The target is hydroxymyristoyl-ACP dehydratase from Myxococcota.

Target sequence: MHSLLKNLPHEGPMLFLDDVEEVSWSTIRTRTTFGPDFLMVHEGAVSPLVVLELFAQSAAALMAHRQAKTDRPDVSGFLLGARKLDVHVDAFAVGDVVRTEAEEKWGAGALAQFDCRCFLGDRLVAEGAINVAAGSL

Starting binder: DRFLEDVVRIVILKLRRQFKHFLTDEEIKEIEDKLREKLRKFEKSDDETVVVPIEIESDGKRFRIRLTVSKNRTIRLKFPFEA

Modelled complex:
Amino acid sequence: MHSLLKNLPHEGPMLFLDDVEEVSWSTIRTRTTFGPDFLMVHEGAVSPLVVLELFAQSAAALMAHRQAKTDRPDVSGFLLGARKLDVHVDAFAVGDVVRTEAEEKWGAGALAQFDCRCFLGDRLVAEGAINVAAGSL
Amino acid sequence: DRFLEDVVRIVILKLRRQFKHFLTDEEIKEIEDKLREKLRKFEKSDDETVVVPIEIESDGKRFRIRLTVSKNRTIRLKFPFEA
Repeated sequence: MHSLLKNLPHEGPMLFLDDVEEVSWSTIRTRTTFGPDFLMVHEGAVSPLVVLELFAQSAAALMAHRQAKTDRPDVSGFLLGARKLDVHVDAFAVGDVVRTEAEEKWGAGALAQFDCRCFLGDRLVAEGAINVAAGSL
Repeated sequence: DRFLEDVVRIVILKLRRQFKHFLTDEEIKEIEDKLREKLRKFEKSDDETVVVPIEIESDGKRFRIRLTVSKNRTIRLKFPFEA
């Protein structure tokens, strides 16, 4: 497991990211396998709305990457809202592997906006725009 | 039908993540039940969109989450940022 994920505040089944495949100053790509024990499995399928959490956790991981360049014991970012969420599948199947890309488009202080995409193989299956804040309480 | 249940599940997941220090499991279940009831009424209505406020009061703090759900299967969530 990528060390960046170990520093996220998510615990056990609440952490939906299996690995960080790439990370830069403004972008991150993560991977998730929907195993049979994945928290959001219901009747052999996973709701496509799970991508909202994949987007949020991927953005949080990128924000944590940046915070690691400072001596900060702050909690990771949390979702303020989703300005857009488009999903192009009705469900994910158990065994599906998705890749989530998040790109910071704007940031000021503790606030950031991300454009996000989710892929199943080469197929774009979801896209969205989210607002995130770094902080606690 | 399935979409609205999925909305409930994702909202409850986010509450457990972002407000776990402010909410008991019982309080989360109460929110879940109320949200499910409101979305059932929305499903049966002629309205194109419903706005569901979710209010949390804990330790003298008040948080207001705003969920917007549309019949065209889109959602918007707005969580408070406490200054």

All structures and effects on binding here are computed by a model, not measured.

Problem: The edit p.Arg16Tyr puts an aromatic ring in the binder's first helix. The starting design, our baseline, has no reliable docked position, so Arg16 has no assignable partners. How does the mutant compare?

Solution: It scores about level and is not kept. Its placement remains uncertain.

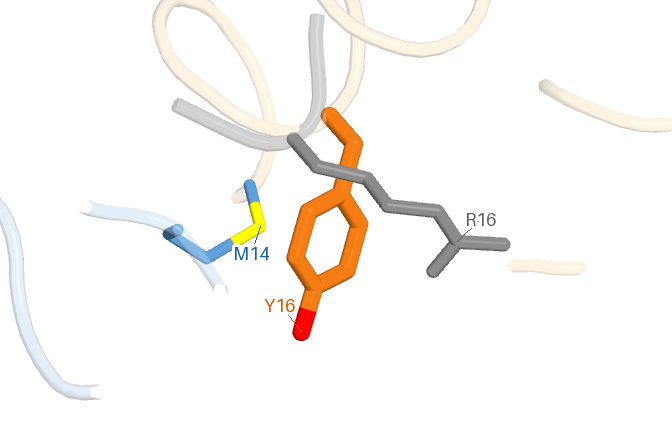
Binder edit p.Arg16Tyr near target Met14, with the old side chain gray, the new one orange and the target blue. Dashes in these pictures mark polar contacts in a single prediction; some don't hold up in repeat predictions, and the text doesn't count them.

Problem: Binder loop residue Phe81 also lacks reliable contacts. What does the smaller side chain of p.Phe81Leu do?

Solution: The score hardly moves, and the baseline stays. The model still cannot settle the binder on the target.

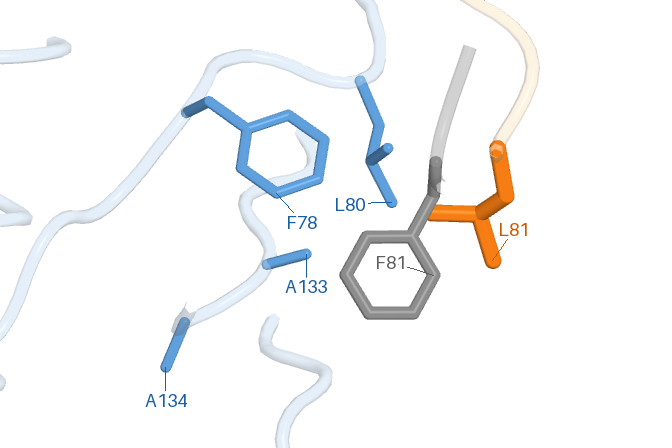
Edit p.Phe81Leu beside target Phe78, Leu80, Ala133 and Ala134.

Problem: In the binder's first helix, p.Arg17Lys keeps a positive charge at a position whose partners are undefined. What follows?

Solution: Mutant and baseline roughly tie, with no dependable pose to interpret. Arg17 stays.

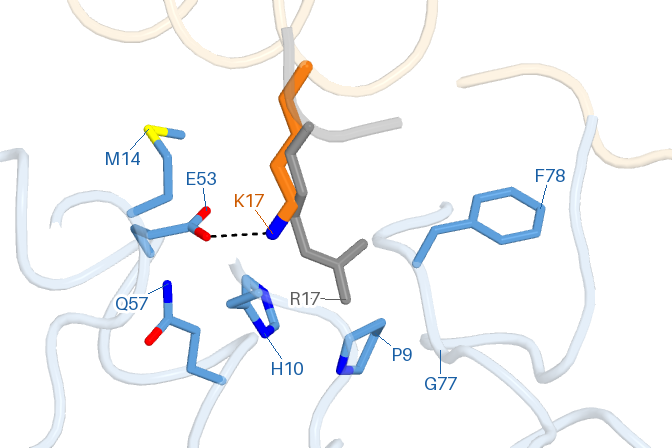
Edit p.Arg17Lys near target His10, Met14, Glu53 and Gln57.

Problem: On the same helix, Leu13 has no established contacts. How does the aromatic replacement p.Leu13Tyr fare?

Solution: It scores about the same and is set aside. Docking is still unresolved.

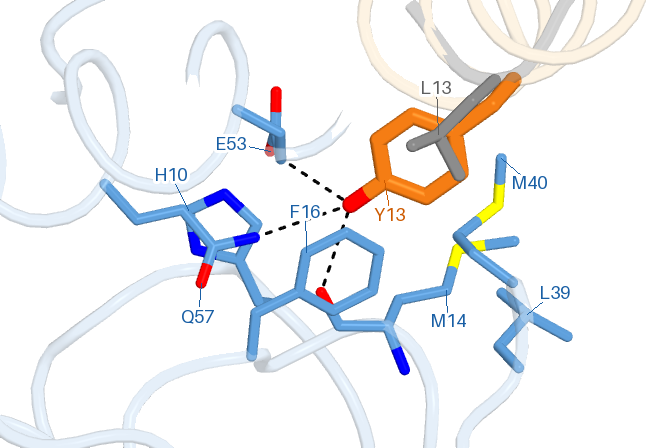
Edit p.Leu13Tyr among target Met14, Phe16, Leu39, Met40 and Glu53.

Problem: The mutant p.Leu13Phe + p.Thr74Ser + p.Glu82Arg alters the binder's first helix, third strand and terminal loop, all without reliable contacts so far. Where does it score?

Solution: Above the baseline, and all three edits carry forward. The binder now has a defined pose, with Phe13 nestled against target Met14, Phe16, Leu39 and Glu53. Binder Ser74 only grazes target Leu85 and Asp86, and binder Arg82 skims target Ser136 and Leu137. A phenyl ring plausibly suits the mostly hydrophobic patch, but no single edit can be credited.

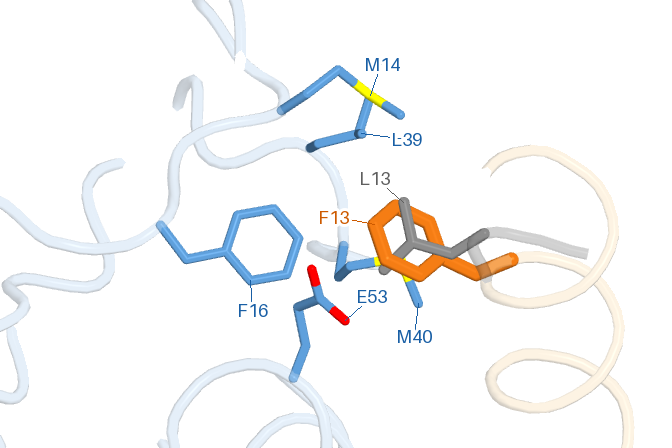
Edit p.Leu13Phe among target Met14, Phe16, Leu39, Met40 and Glu53.

Problem: Binder Phe13 occupies that patch, while Arg76 in its third strand brushes target Ala82 and Arg83. Its Phe81 rests on target Phe78, Leu80, Leu111 and Ala133. What happens with p.Phe13Tyr + p.Arg76Gln + p.Phe81Leu?

Solution: The mutant scores below the baseline and is dropped. Binder Tyr13 trades target Leu39 for Met40 and hydrogen-bonds to Glu53. Binder Gln76 lies against target Arg83, and binder Leu81 retains only target Leu80. Reduced hydrophobic coverage may outweigh the new hydrogen bond, though the edits' effects are entangled.

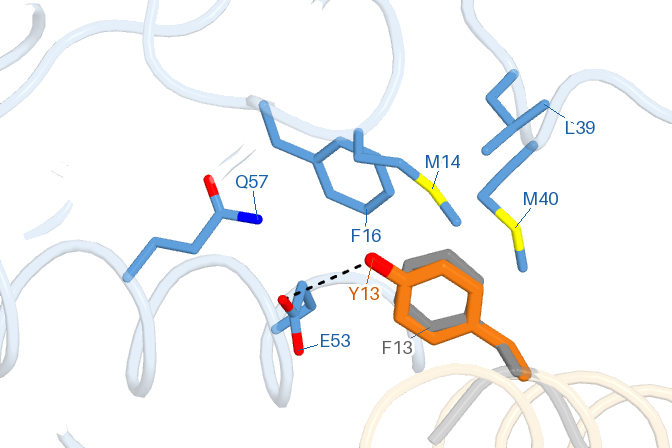
Edit p.Phe13Tyr among target Met14, Phe16, Met40 and Glu53.

Problem: Binder Arg17 now contacts target His10 and Met14, hydrogen-bonds to that histidine and forms a salt bridge with target Glu53. How does p.Arg17Lys do in this setting?

Solution: It scores above the baseline and replaces it. Lysine keeps the hydrogen bond and salt bridge while packing against target Met14 and Glu53, so its smaller charged group may fit better. The same edit made no clear difference earlier, suggesting that such fine adjustments count only once the binder is seated.

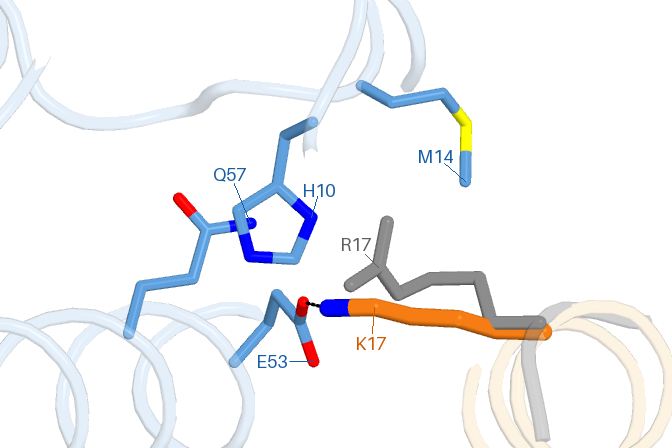
Edit p.Arg17Lys beside target His10, Met14, Glu53 and Gln57.

Problem: Binder Arg76 lies against target Arg83. What comes of removing its charge with p.Arg76Gln alone?

Solution: The score falls below the baseline, so arginine stays. Glutamine makes only glancing contact with target Ala82 and Arg83. Binder Ser74 gains hydrogen bonds to target Asp86 and the Leu85 backbone, but binder Phe63 leaves target Leu137. Arginines can stack despite their like charges, and the shorter glutamine may not replace that packing.

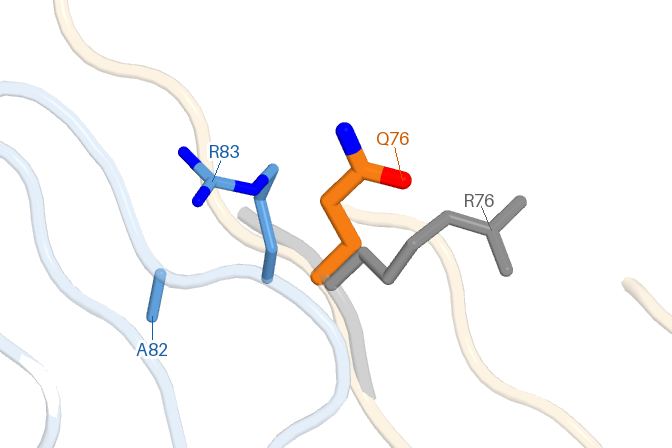
Edit p.Arg76Gln beside target Ala82 and Arg83.

Problem: Phe19, in the binder's first helix, leans on target Leu137. What does adding a hydroxyl through p.Phe19Tyr do?

Solution: This mutant scores above the baseline and is adopted. Tyr19 now meets target Phe78, and binder Ser74 hydrogen-bonds to target Asp86, while binder Phe22 and Phe63 lose target Leu137. The new aromatic pairing may be worth more than contacts with the target's last residue.

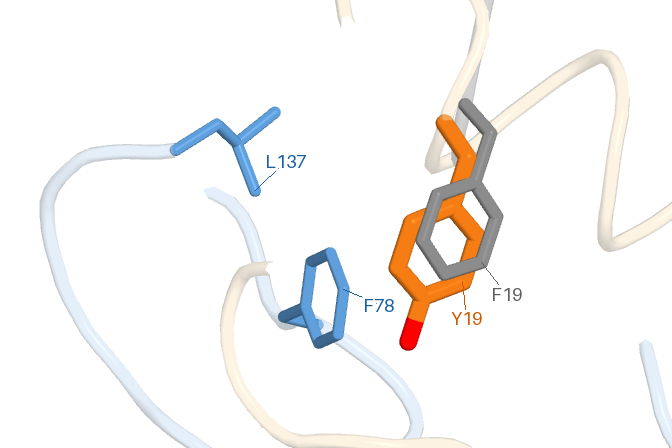
Edit p.Phe19Tyr near target Phe78 and Leu137.

Problem: Gln18, in the binder's first helix, contacts target Phe78 and Leu79 and hydrogen-bonds to the latter's backbone. Binder loop residue Lys20 has no lasting partner, and binder Arg76 touches target Arg83. How does p.Gln18Asp + p.Lys20Gly + p.Arg76Gln compare?

Solution: It scores far below the baseline and is discarded. Neither Asp18 nor Gly20 holds a target contact, Gln76 only brushes target Ala82 and Arg83, and binder Ile10 loses target Leu52. The missing backbone bond is a plausible cause, although glycine's flexibility and the loss of Arg76 could contribute.

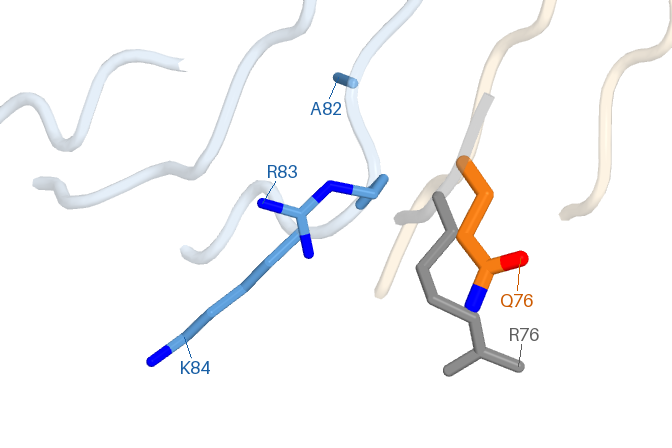
Edit p.Arg76Gln near target Ala82, Arg83 and Lys84.

Problem: Leu4, early in the binder's first helix, makes no consistent contact with the target. What is the effect of p.Leu4Phe?

Solution: The mutant scores above the baseline and takes its place. Phe4 has no stable target partner either, yet binder Tyr19, Phe22 and Phe63 all gain target Leu137, while binder Phe81 loses target Ala133. The effect may be indirect, since contacts at the edited position do not explain it.

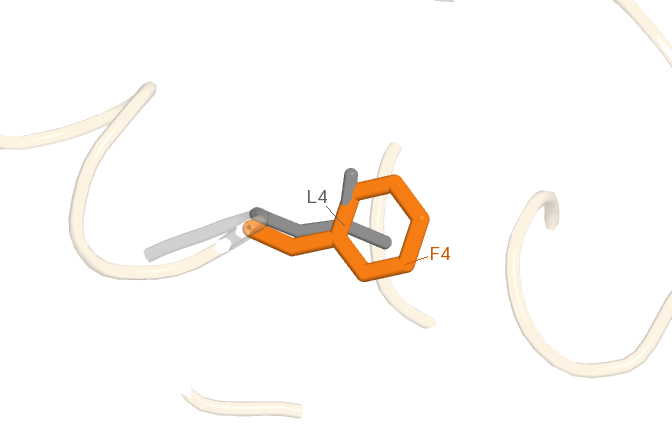
Edit p.Leu4Phe, with no target residue near enough to draw.

Problem: Binder Gln18 still rests on target Phe78 and Leu79 and bonds to the Leu79 backbone. Where does p.Gln18Asp land by itself?

Solution: It scores far below the baseline, and glutamine stays. Aspartate merely grazes target Leu137. Binder Tyr19 and Phe79 lose target Phe78, and binder Phe63 loses target Leu137, though binder Phe81 regains target Ala133. A short, charged side chain probably suits neither the backbone bond nor its hydrophobic surroundings.

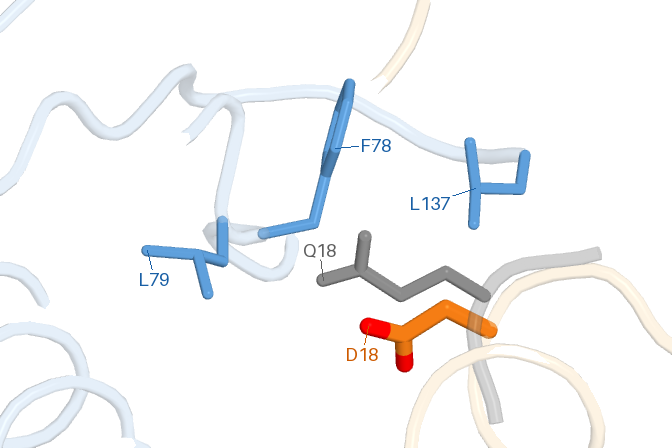
Edit p.Gln18Asp near target Phe78, Leu79 and Leu137.

Problem: With Phe4 and Tyr19 in the binder, its Arg76 continues to lean on target Arg83. How does p.Arg76Gln fare now?

Solution: The result is far below the baseline, which stands. Gln76 only skims target Ala82, Arg83 and Lys84. Binder Tyr19 and Phe81 both lose target Phe78, and Phe81 also exchanges target Ser136 for Leu111 and Ala133. Binder Phe13 picks up target Leu39. Arginine may help hold the strand in a position that supports packing farther away.

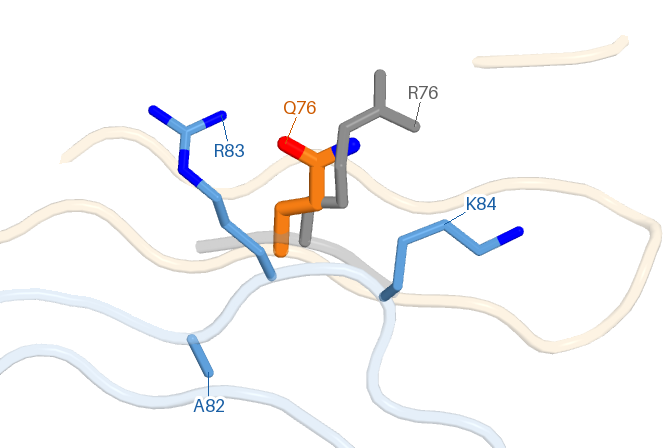
Edit p.Arg76Gln alongside target Ala82, Arg83 and Lys84.

Problem: Lys14, in the binder's first helix, forms a salt bridge with target Glu53 and lies along target Leu79. What does p.Lys14Arg change?

Solution: It scores below the baseline and is not retained. Arginine preserves both interactions, but binder Arg9 loses target His42, and binder Phe81 shifts from target Ser136 to Ala133. The local contacts offer no explanation; perhaps the bulkier group nudges the helix.

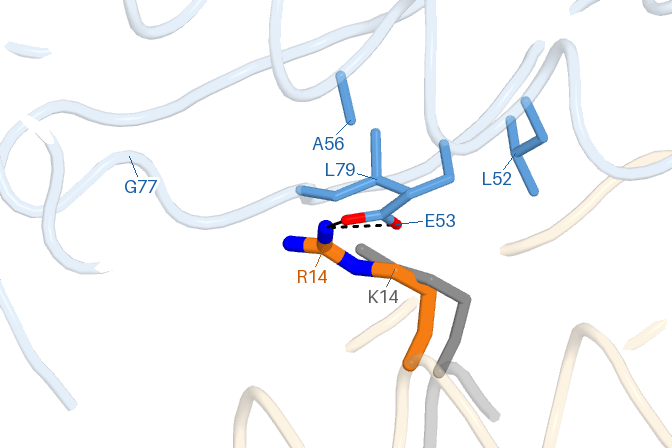
Edit p.Lys14Arg among target Leu52, Glu53, Ala56 and Leu79.

Problem: Binder helix residue Ile10 sits against target Leu49 and Leu52. Binder strand residue Ser74 hydrogen-bonds to target Asp86, and binder loop residue Pro80 lightly touches target Phe78. What follows from p.Ile10Trp + p.Ser74Tyr + p.Pro80Met?

Solution: The mutant scores far below the baseline and is dropped. The model can no longer place the binder reliably. Three larger side chains may overcrowd the interface, but their contributions cannot be separated.

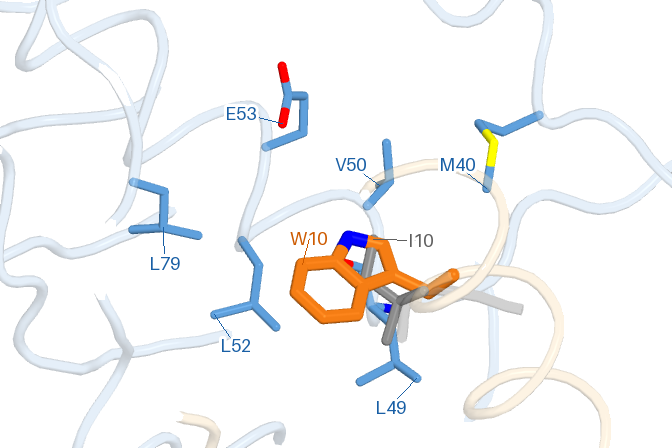
Edit p.Ile10Trp among target Met40, Leu49, Val50, Leu52 and Leu79.

Problem: The edit p.Gln18Asn keeps the binder's amide but shortens by one carbon the side chain that contacts target Phe78 and bonds to the target's Leu79 backbone. How does it score?

Solution: Far below the baseline, so Gln18 remains. Asparagine touches target Phe78 but loses Leu79 and the hydrogen bond. Binder Ile10, Lys14 and Tyr19 also lose target Leu52, Leu79 and Phe78, respectively. Since neutral asparagine and charged aspartate both fall so far, reach is probably the key.

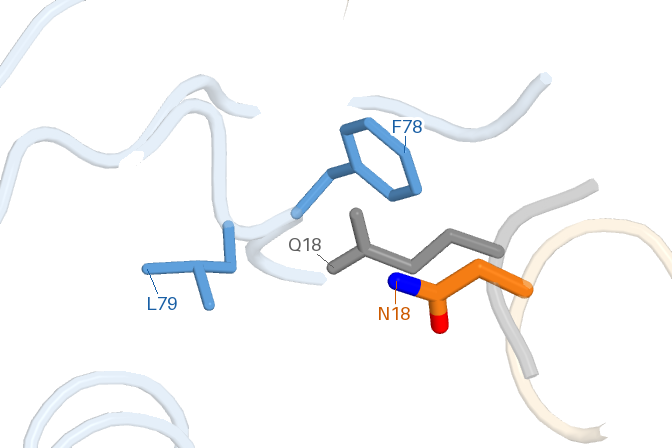
Edit p.Gln18Asn beside target Phe78 and Leu79.

The best design overall carries p.Leu4Phe + p.Leu13Phe + p.Arg17Lys + p.Phe19Tyr + p.Thr74Ser + p.Glu82Arg. It scores far above the start, and its interface is predicted with confidence.

Final binder: DRFFEDVVRIVIFKLRKQYKHFLTDEEIKEIEDKLREKLRKFEKSDDETVVVPIEIESDGKRFRIRLTVSKNRSIRLKFPFRA

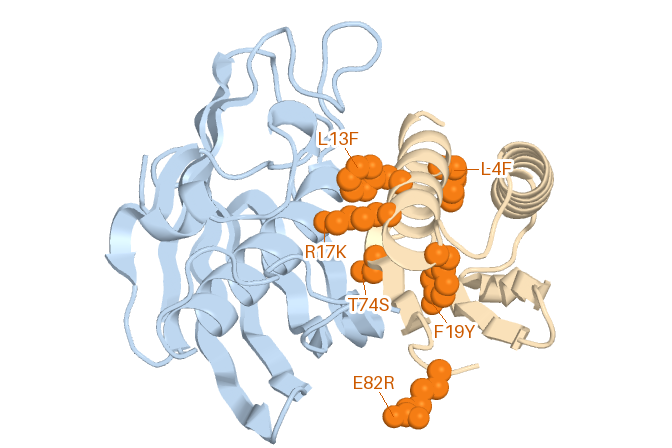
The final complex, with the target pale blue, the binder pale orange and side chains that differ from the start as orange spheres.

The predictions favor a binder that grips this target with both a strand and a helix. Binder Ile75, Leu77 and Phe79 pair backbone to backbone with target Leu85, Ala82 and Leu80, respectively. Around them, the favored design has arginine at 76 against target Arg83, a small hydrogen-bonding residue at 74 facing target Asp86, and phenylalanine at 81 over target Phe78 and Leu80.

Along the helix, hydrophobic binder residues at 3, 7 and 10 cover target Leu49, and phenylalanine at 13 meets target Met14, Phe16 and Met40. Lysine is favored over arginine at binder positions 14 and 17, both paired with target Glu53. Glutamine at 18 reaches the target's Leu79 backbone, tyrosine at 19 meets target Phe78, and phenylalanine at 4 seems to help indirectly. The predictions argue against shortening binder Gln18, replacing Arg76 with glutamine, or enlarging positions 10, 74 and 80 together.